The surface this antibody Fv covers on its target, ADP-ribosylation/crystallin J1, is a patchwork of loops and helices, where aromatic rings and prolines lie among charged side chains.

Target sequence: MSSQPATTTLWRPTGPKELDLVRQSGWHAWPPRLPEQPIFYPVLNEDYAIRIARDWNVKHDGAGFVTRFEVESEFLSRYPVQQVGGRTILELWVPAEELDEFNAHIVGEIRLTHEFSHREAPVPEGEGPVAGEPAAGAPHT

Starting binder: VH: EVQLVESGGGLIQPGGSLRLSCAASGFTLSSYIMSWVRQAPGKGLEWVSVIFTRGTTRYADSVKGRFTISRDNSKNTLYLQMSSLRAEDTAVYYCARGPRSGFAYWGQGTMVTVSS VL: DIQMTQSPFTLSASVGDRVTITCRASQSVFIYLNWYQQKPGKAPKLLIYAIDNLASGVPSRFSGSESGTDFTLTISSLQPEDFATYYCQQLFSFPFTFGQGTKVEIK

The two are predicted to dock like this:
């Protein structure tokens, strides 16, 4: 008899630098937030994540990525999903000081599912640099 | 229907203390991120404080150490305890419910005047 | 702190005009940029969140866009109910600063 805890799928649009830090974690963890970056924002709608990565991250960082990961549903119940404006814009607000605990409830690996880049030169499929939010190079825990 | 109603404002002397209340109806307050935002007469908006669903709090530097955001879930009410009040704290104080991308629901505001 | 600088401070316009209000962030705020409308004696109303997403019930004449750290609120054809003060706000970094506001007045 095998049982897996129920999980909820989340997405995060990201850029090359953050993606590299996720890769360095072995695809298990989001990097710590800087003290002035108070919130980690995973989203519950893949199309929303795609739009951010394709439009914002490519424009500002040269490349954009969509990641997908699973989190234990019972743990996530502490972060009520809220709808603001459009009916498909669903996200969570995870305070930076709770991110270590959040990472501990990720089930399996964070997976790269989409990559977007400028058409000037080929970007290796499925990989690329991090962007979007500022680098988490000086973590607090 | 979501409603937020602030109360507890008034005239207070510098150095005094005051507690603002924000009564919530139409939703469970503890299930949402809640903030206080203030507006001095004739001026713009200033974010004051936030409380997250699990109780983590944050404050603007201008009020840090003097103001405390809290809630009472049994009364579905948000509070702002203000102490060591200064003239520059004079403002209309709003409570707001605002997940993720901002503050979608606001109360009508309550006026705090700090004057000798 | 991230400064949010709005321009113009006051704008005179006629019904039917295309109105553009800008907001410049002193550093990157990613997508966490909102616009609010406030009428005298009333609480602010969320118009746009995350740069270009219309809040529930907001007419399609409102739109948002960005270029780097410059953000724009556009009203494509100004209506009588649109005369108000508009604020931008960043939600990227504490403190969650607002712009100074732009008052849109009848010409």
């Amino acid at each position: 008899m095998s049982s897996q805890p129920a999980t909820t799928t989340l997405w995060r649009p990201t850029g090359p630098k953050e993606l590299d830090l996720v890769r360095q974690s072995g695809w298990h963890a989001w990097p710590p937030r800087l003290p002035e970056q108070p919130i980690f924002y995973p989203v519950l709608n893949e199309d929303y994540a795609i739009r951010i990565a394709r439009d914002w991250n490519v424009k500002h960082d040269g490349a954009g990525f969509v990641t997908r990961f699973e989190v234990e549903s019972e743990f996530l119940s502490r972060y009520p999903v809220q709808q603001v404006g459009g009916r498909t814009i669903l996200e969570l607000w995870v305070p930076a000081e709770e991110l270590d605990e959040f990472n501990a409830h990720i089930v399996g690996e964070i997976r790269l599912t989409h990559e977007f880049s400028h058409r000037e030169a080929p970007v290796p499929e499925g990989e690329g640099p991090v962007a979007g939010e500022p680098a988490a190079g000086a973590p607090h825990t | 229907e979501v409603q937020l109603v602030e109360s507890g404002g008034g005239l207070i002397q510098p150095g005094g203390s005051l507690r603002l209340s924000c009564a919530a109806s139409g939703f469970t307050l503890s299930s949402y991120i809640m903030s206080w935002v203030r507006q001095a007469p004739g001026k713009g908006l200033e974010w004051v404080s936030v409380i997250f669903t699990r109780g983590t709090t944050r404050y603007a530097d201008s009020v840090k150490g003097r103001f405390t955001i809290s809630r009472d879930n049994s009364k579905n009410t948000l509070y702002l305890q203000m102490s060591s009040l200064r003239a520059e704290d004079t403002a209309v104080y709003y409570c707001a419910r605002g997940p993720r991308s901002g503050f979608a629901y606001w109360g009508q505001g309550t006026m705090v005047t700090v004057s000798s | 702190d991230i400064q949010m600088t709005q321009s113009p401070f006051t704008l005179s316009a006629s019904v039917g005009d295309r109105v553009t209000i800008t907001c410049r962030a002193s550093q990157s705020v990613f997508i966490y940029l909102n616009w609010y409308q406030q009428k005298p004696g009333k609480a602010p109303k969320l118009l746009i969140y995350a740069i270009d997403n219309l809040a529930s019930g907001v007419p399609s004449r409102f739109s948002g866009s960005e270029s780097g750290t410059d953000f724009t609120l556009t009203i494509s054809s100004l209506q009588p109910e649109d005369f108000a003060t508009y604020y931008c706000q960043q939600l990227f970094s504490f403190p969650f600063t607002f712009g100074q506001g732009t008052k849109v007045e009848i010409k």

Every structure and binding outcome here comes from computation rather than experiment. The prefixes H: and L: mark the binder's heavy and light chains, target residues have no prefix, and numbering is sequential along each chain. Each variant is built on the best design so far, the incumbent, and compared with it.

The first variant combines H:T56→S and L:A55→G. In CDR-H2, H:T56 rests against E97 and hydrogen-bonds to E98, while L:A55 in CDR-L2 only grazes G85. The pair seems to diminish predicted affinity and is dropped. No reliable bound structure emerges. Each mutation removes a methyl group, which could cost packing or loosen a loop, but their effects cannot be separated.

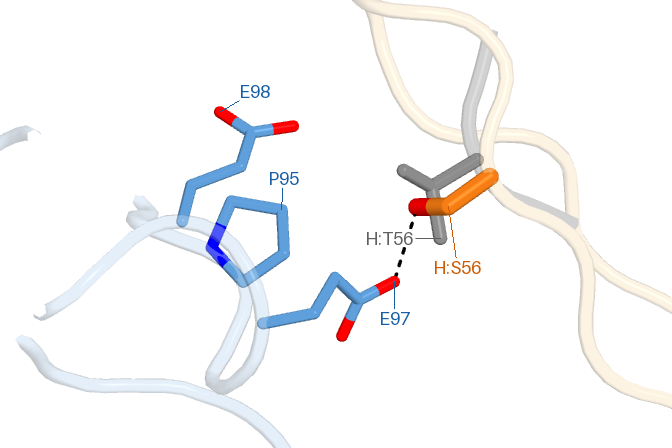
H:T56→S is shown near P95, E97 and E98, with the old side chain gray, the new one orange and target residues blue. Throughout, dashed lines are the polar contacts of just the one model drawn; the text goes by what most predictions agree on, which may be fewer bonds.

L:S28→R enlarges a CDR-L1 serine that brushes W56. Its status: predicted affinity diminished versus the incumbent. The binder's placement becomes uncertain, and so faint an original contact does little to explain the loss.

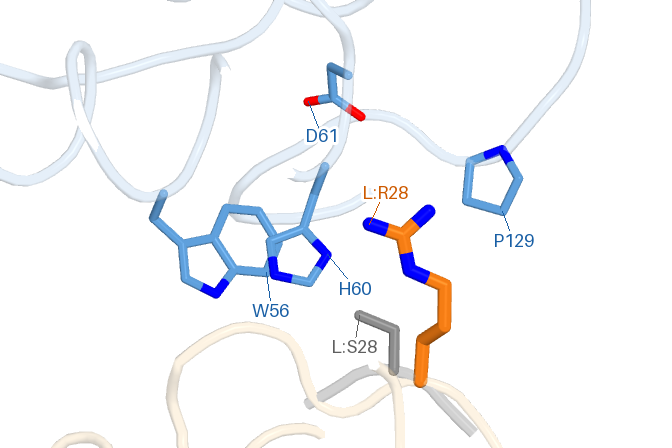
L:S28→R is shown with W56, H60 and D61.

L:F94→M replaces a CDR-L3 ring lying against P38. Carrying it, the binder forms a weaker modelled interaction than the incumbent does. The new contacts are unresolved, but aromatic rings stack well on proline, and a flexible methionine probably substitutes poorly.

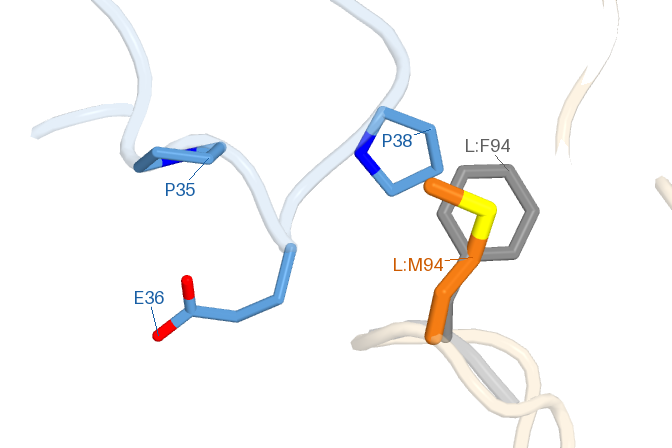
L:F94→M is shown with P35, E36 and P38.

L:L91→P alters a CDR-L3 residue whose backbone hydrogen-bonds to Y41. It seems to lower computed affinity, leaving no dependable pose. Proline restricts the backbone and may displace that bond, though losing the leucine side chain could also matter.

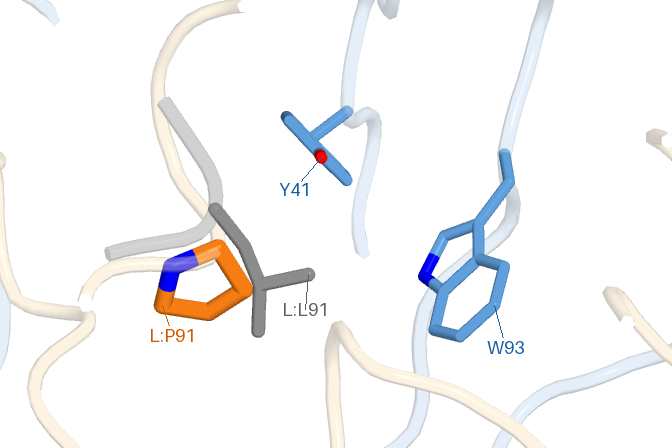
L:L91→P is shown beside Y41 and W93.

L:L91→I puts an isomer of leucine at the same Y41 contact. Predicted affinity is diminished here too, with the geometry unclear, so leucine stays. Isoleucine and proline both crowd the backbone, suggesting that leucine's shape helps this loop sit against Y41.

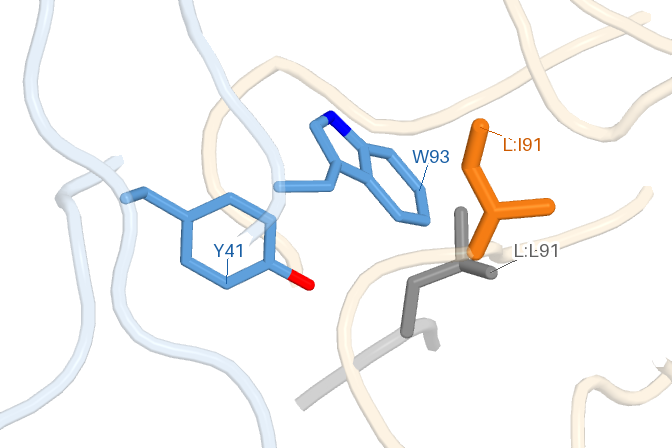
L:L91→I is shown beside Y41 and W93.

L:F30→V shrinks a CDR-L1 residue nestled against I52, W56, G132 and E133. With valine, the modelled interaction is weaker than the incumbent's. The binder cannot be placed with confidence, and valine is probably too short to span this partly hydrophobic patch.

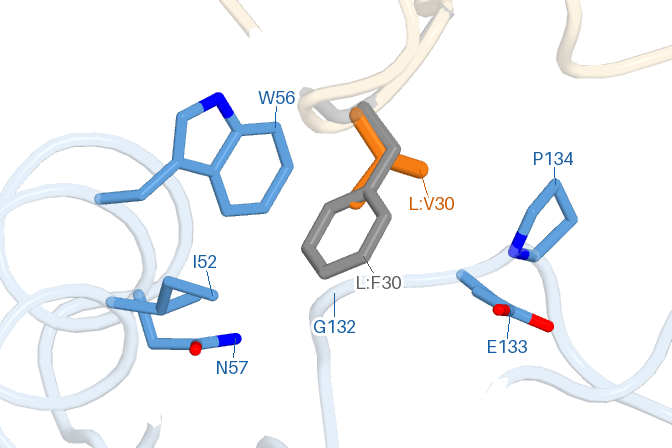
L:F30→V is overlaid on the incumbent's pose near I52, W56, G132 and E133.

H:S31→R comes with L:Y32→W. The CDR-H1 serine skims P80 and Q82, and the CDR-L1 tyrosine leans on Y41. Together they appear to reduce predicted affinity, and no trustworthy complex results. Both add bulk, so crowding at either site is plausible.

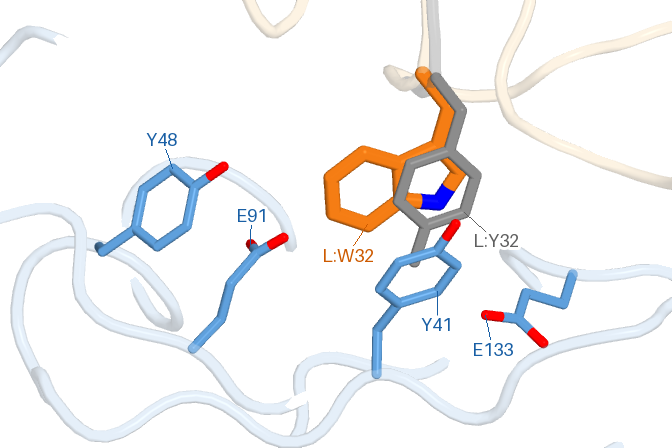
L:Y32→W is overlaid on the incumbent's pose near Y41, Y48 and E91.

H:S101→R changes a CDR-H3 serine in light contact with E91 and W93. Its status: computed affinity below the incumbent's. Arginine might in principle pair with E91, but no settled pose supports that. There may be too little room for so long a side chain.

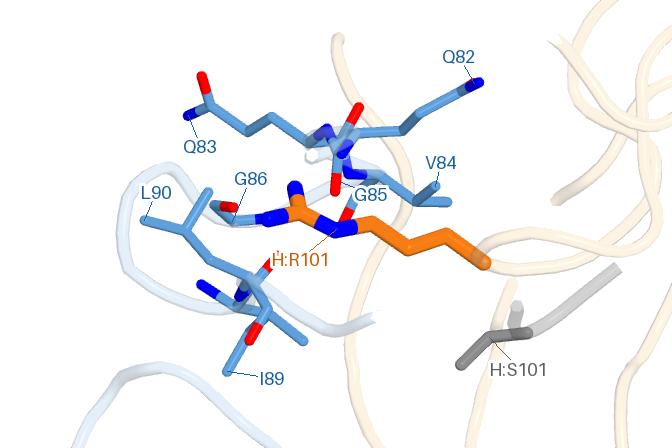
H:S101→R is overlaid on the incumbent's pose near Q82, V84 and I89.

H:S31→A and L:Y32→E revisit the serine near P80 and Q82 and the tyrosine on Y41. Carrying both, the binder is predicted to bind more weakly, so the starting design remains the incumbent. The bound arrangement is uncertain. A carboxylate may be a poor partner for the Y41 ring, but neither mutation is tested alone.

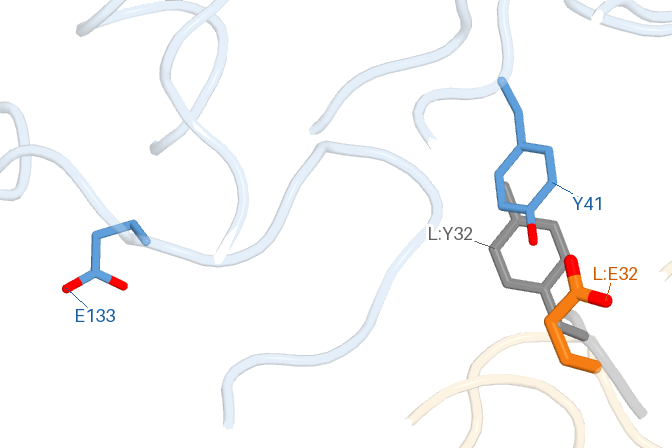
L:Y32→E is shown with Y41 and E133.

H:R100→H replaces a CDR-H3 arginine that lies against Y41, E91 and W93 and forms a salt bridge with E91. It seems to enhance predicted affinity, and this variant becomes the incumbent. Histidine gives up the salt bridge and Y41, but fits against V81, Q82, E91 and W93 and hydrogen-bonds to the E91 backbone. A compact polar ring apparently suits this site better than a long charged chain.

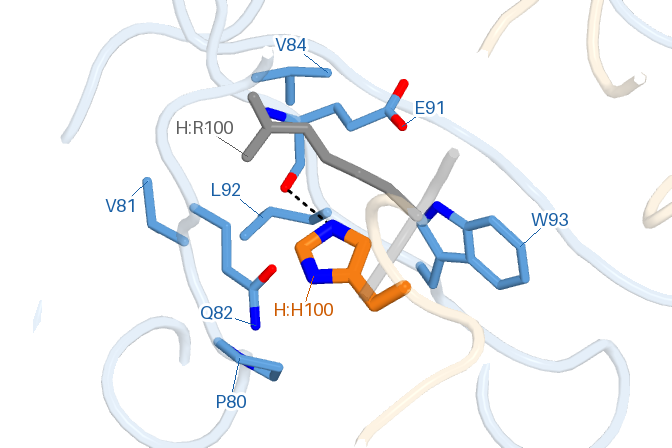
H:R100→H is shown among V81, Q82, E91 and W93.

H:T53→P affects a CDR-H2 threonine that hydrogen-bonds to the R78 backbone and touches P80. Its status: predicted affinity about the same, and the incumbent stands. Proline keeps the P80 contact but loses the bond, while H:S101 gains one to the Q83 backbone. These changes may offset each other.

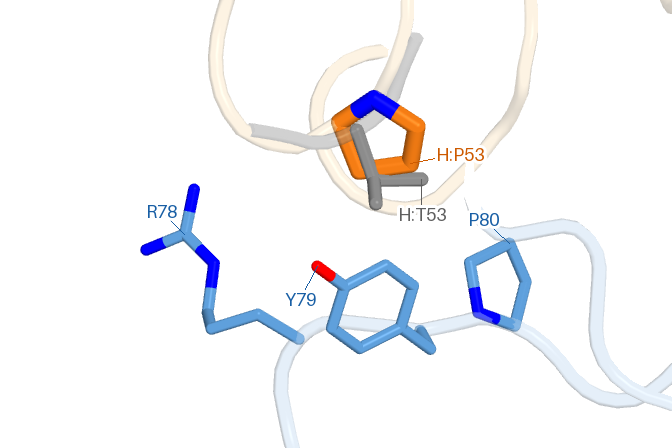
H:T53→P is shown with R78, Y79 and P80.

L:Y32→L removes a ring that now contacts both Y41 and W93. With leucine, the modelled interaction roughly matches the incumbent's, and the variant is set aside. Leucine retains only Y41, L:I31 picks up Y48, and H:H100 loses its packing against Q82. An aliphatic side chain seems sufficient to cover Y41.

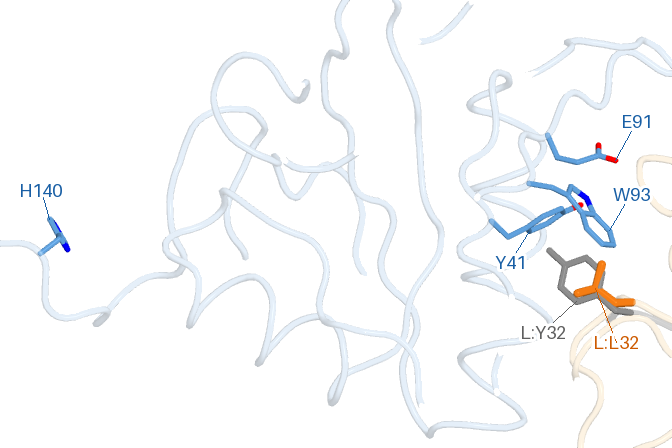
L:Y32→L is shown with Y41, E91 and W93.

H:R97→E reverses a charge at the base of CDR-H3, where arginine has no persistent target contact. It seems to leave predicted affinity intact and is not adopted. Glutamate makes no lasting contact either, which may explain the tolerance. Elsewhere, H:S101 bonds to the Q83 backbone and L:F30 reaches P139, while L:F96 loses I39.

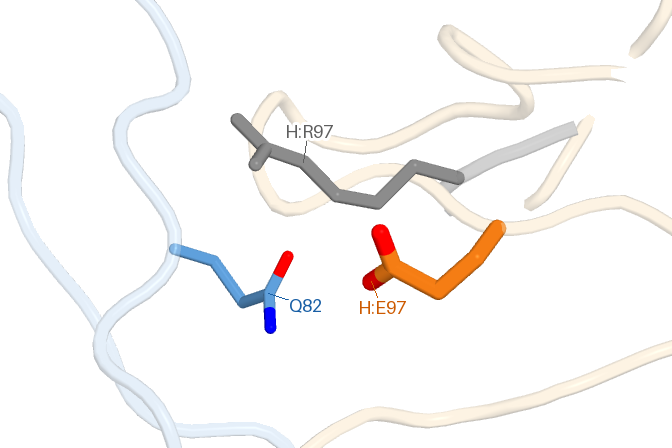
H:R97→E is shown with Q82.

H:S101→G is paired with L:D52→P. The serine now hydrogen-bonds to Q82, whereas the CDR-L2 aspartate has no stable target partner. Their status: predicted affinity improved, and both are carried forward. Glycine just brushes V84 and I89, proline makes no consistent contact, and H:H100 gains packing against L92. Glycine may let the neighbouring histidine settle, or proline may stiffen CDR-L2, but neither can be credited alone.

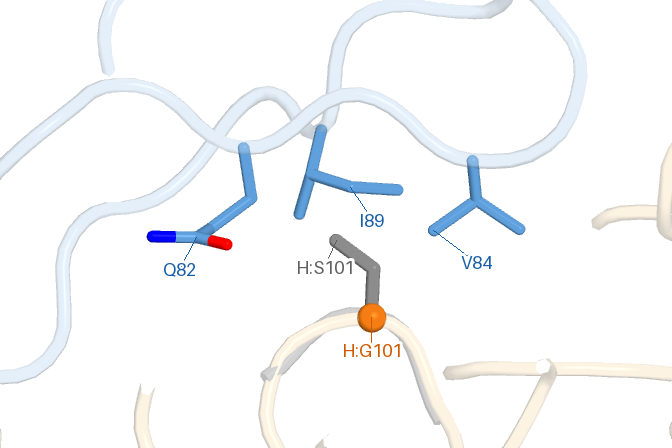
H:S101→G is shown with Q82, V84 and I89.

H:R54→G removes a CDR-H2 side chain that presses against R78, Y79 and E98 and forms a salt bridge with E101, while holding its positive charge near that of R78. Carrying glycine, the binder forms a stronger modelled interaction and becomes the incumbent. Only glancing contacts with R78 and E98 remain. L:N53 gains packing against R87, and L:L91 loses its bond to Y41. Relief of charge repulsion, perhaps with added backbone freedom, likely outweighs the lost contacts.

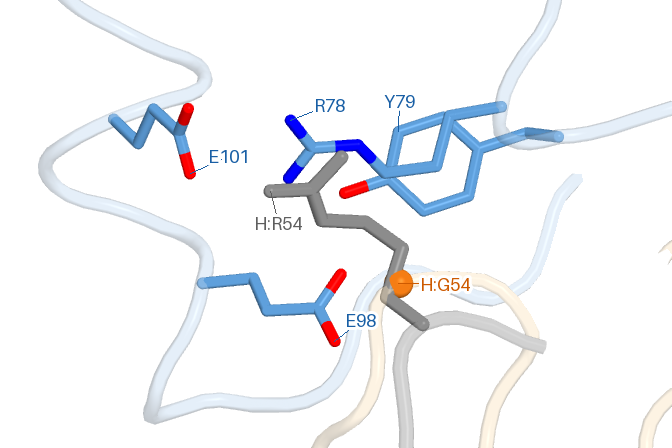
H:R54→G is shown with R78, Y79, E98 and E101.

L:Y32→L returns alongside L:F92→I. The tyrosine sits against Y41 and W93, and the CDR-L3 phenylalanine now scarcely reaches P38 and Y41. The pair seems to enhance computed affinity and is kept. Leucine holds Y41, and isoleucine lightly meets E36, Q37, P38 and Y41. H:H100 gains packing against E91, but L:Y49 loses V84, L:N53 loses R87, and L:S93 loses its bond to the E36 backbone. These contacts do not readily explain the gain. Leucine alone is neutral in an earlier incumbent, so isoleucine, the combination or the changed background could be responsible.

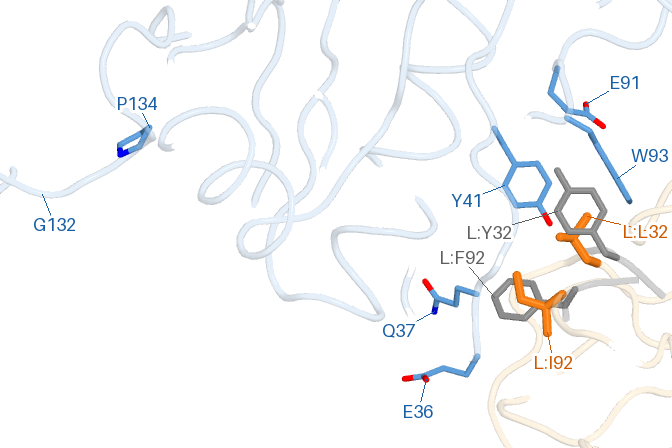
L:Y32→L and L:F92→I are shown with E36, Q37, Y41 and W93.

This last variant is the best overall, with far better predicted binding than the start. It carries H:R54→G, H:R100→H, H:S101→G, L:Y32→L, L:D52→P and L:F92→I.

Final binder: VH: EVQLVESGGGLIQPGGSLRLSCAASGFTLSSYIMSWVRQAPGKGLEWVSVIFTGGTTRYADSVKGRFTISRDNSKNTLYLQMSSLRAEDTAVYYCARGPHGGFAYWGQGTMVTVSS VL: DIQMTQSPFTLSASVGDRVTITCRASQSVFILLNWYQQKPGKAPKLLIYAIPNLASGVPSRFSGSESGTDFTLTISSLQPEDFATYYCQQLISFPFTFGQGTKVEIK

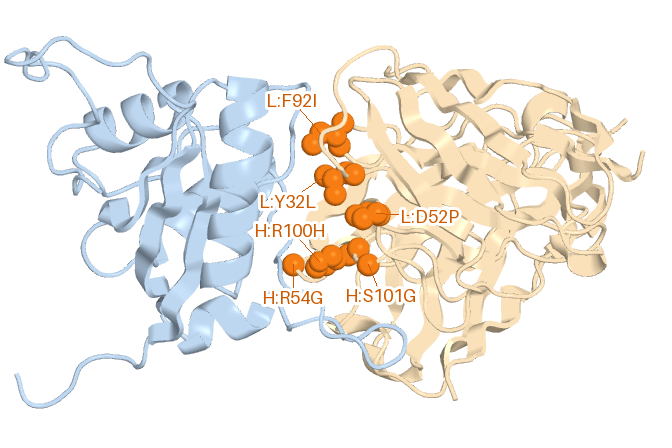
The final complex is shown with the target pale blue, the binder pale orange and the changed side chains as orange spheres.

The predictions favor a binder that surrounds W93 with H:I33, H:F52, H:P99 and a compact, hydrogen-bonding histidine at H:100, which also engages E91. They favor aromatic rings at L:30, against I52 and W56, and at L:94, against P38 and I39. Leucine is enough at L:32 to cover Y41, and is preferred to isoleucine or proline at L:91. Along the acidic edge, the best model keeps the hydrogen bond from H:T56 to E98 and the salt bridge from H:R58 to E97.

Glycine is favored at H:54, beside R78. Glycine at H:101 with proline at L:52, and isoleucine at L:92 with leucine at L:32, improve the predictions as pairs. The models argue against trading away the rings at L:30 and L:94, and against arginine at L:28, H:54, H:100 or H:101, even where it offers a salt bridge.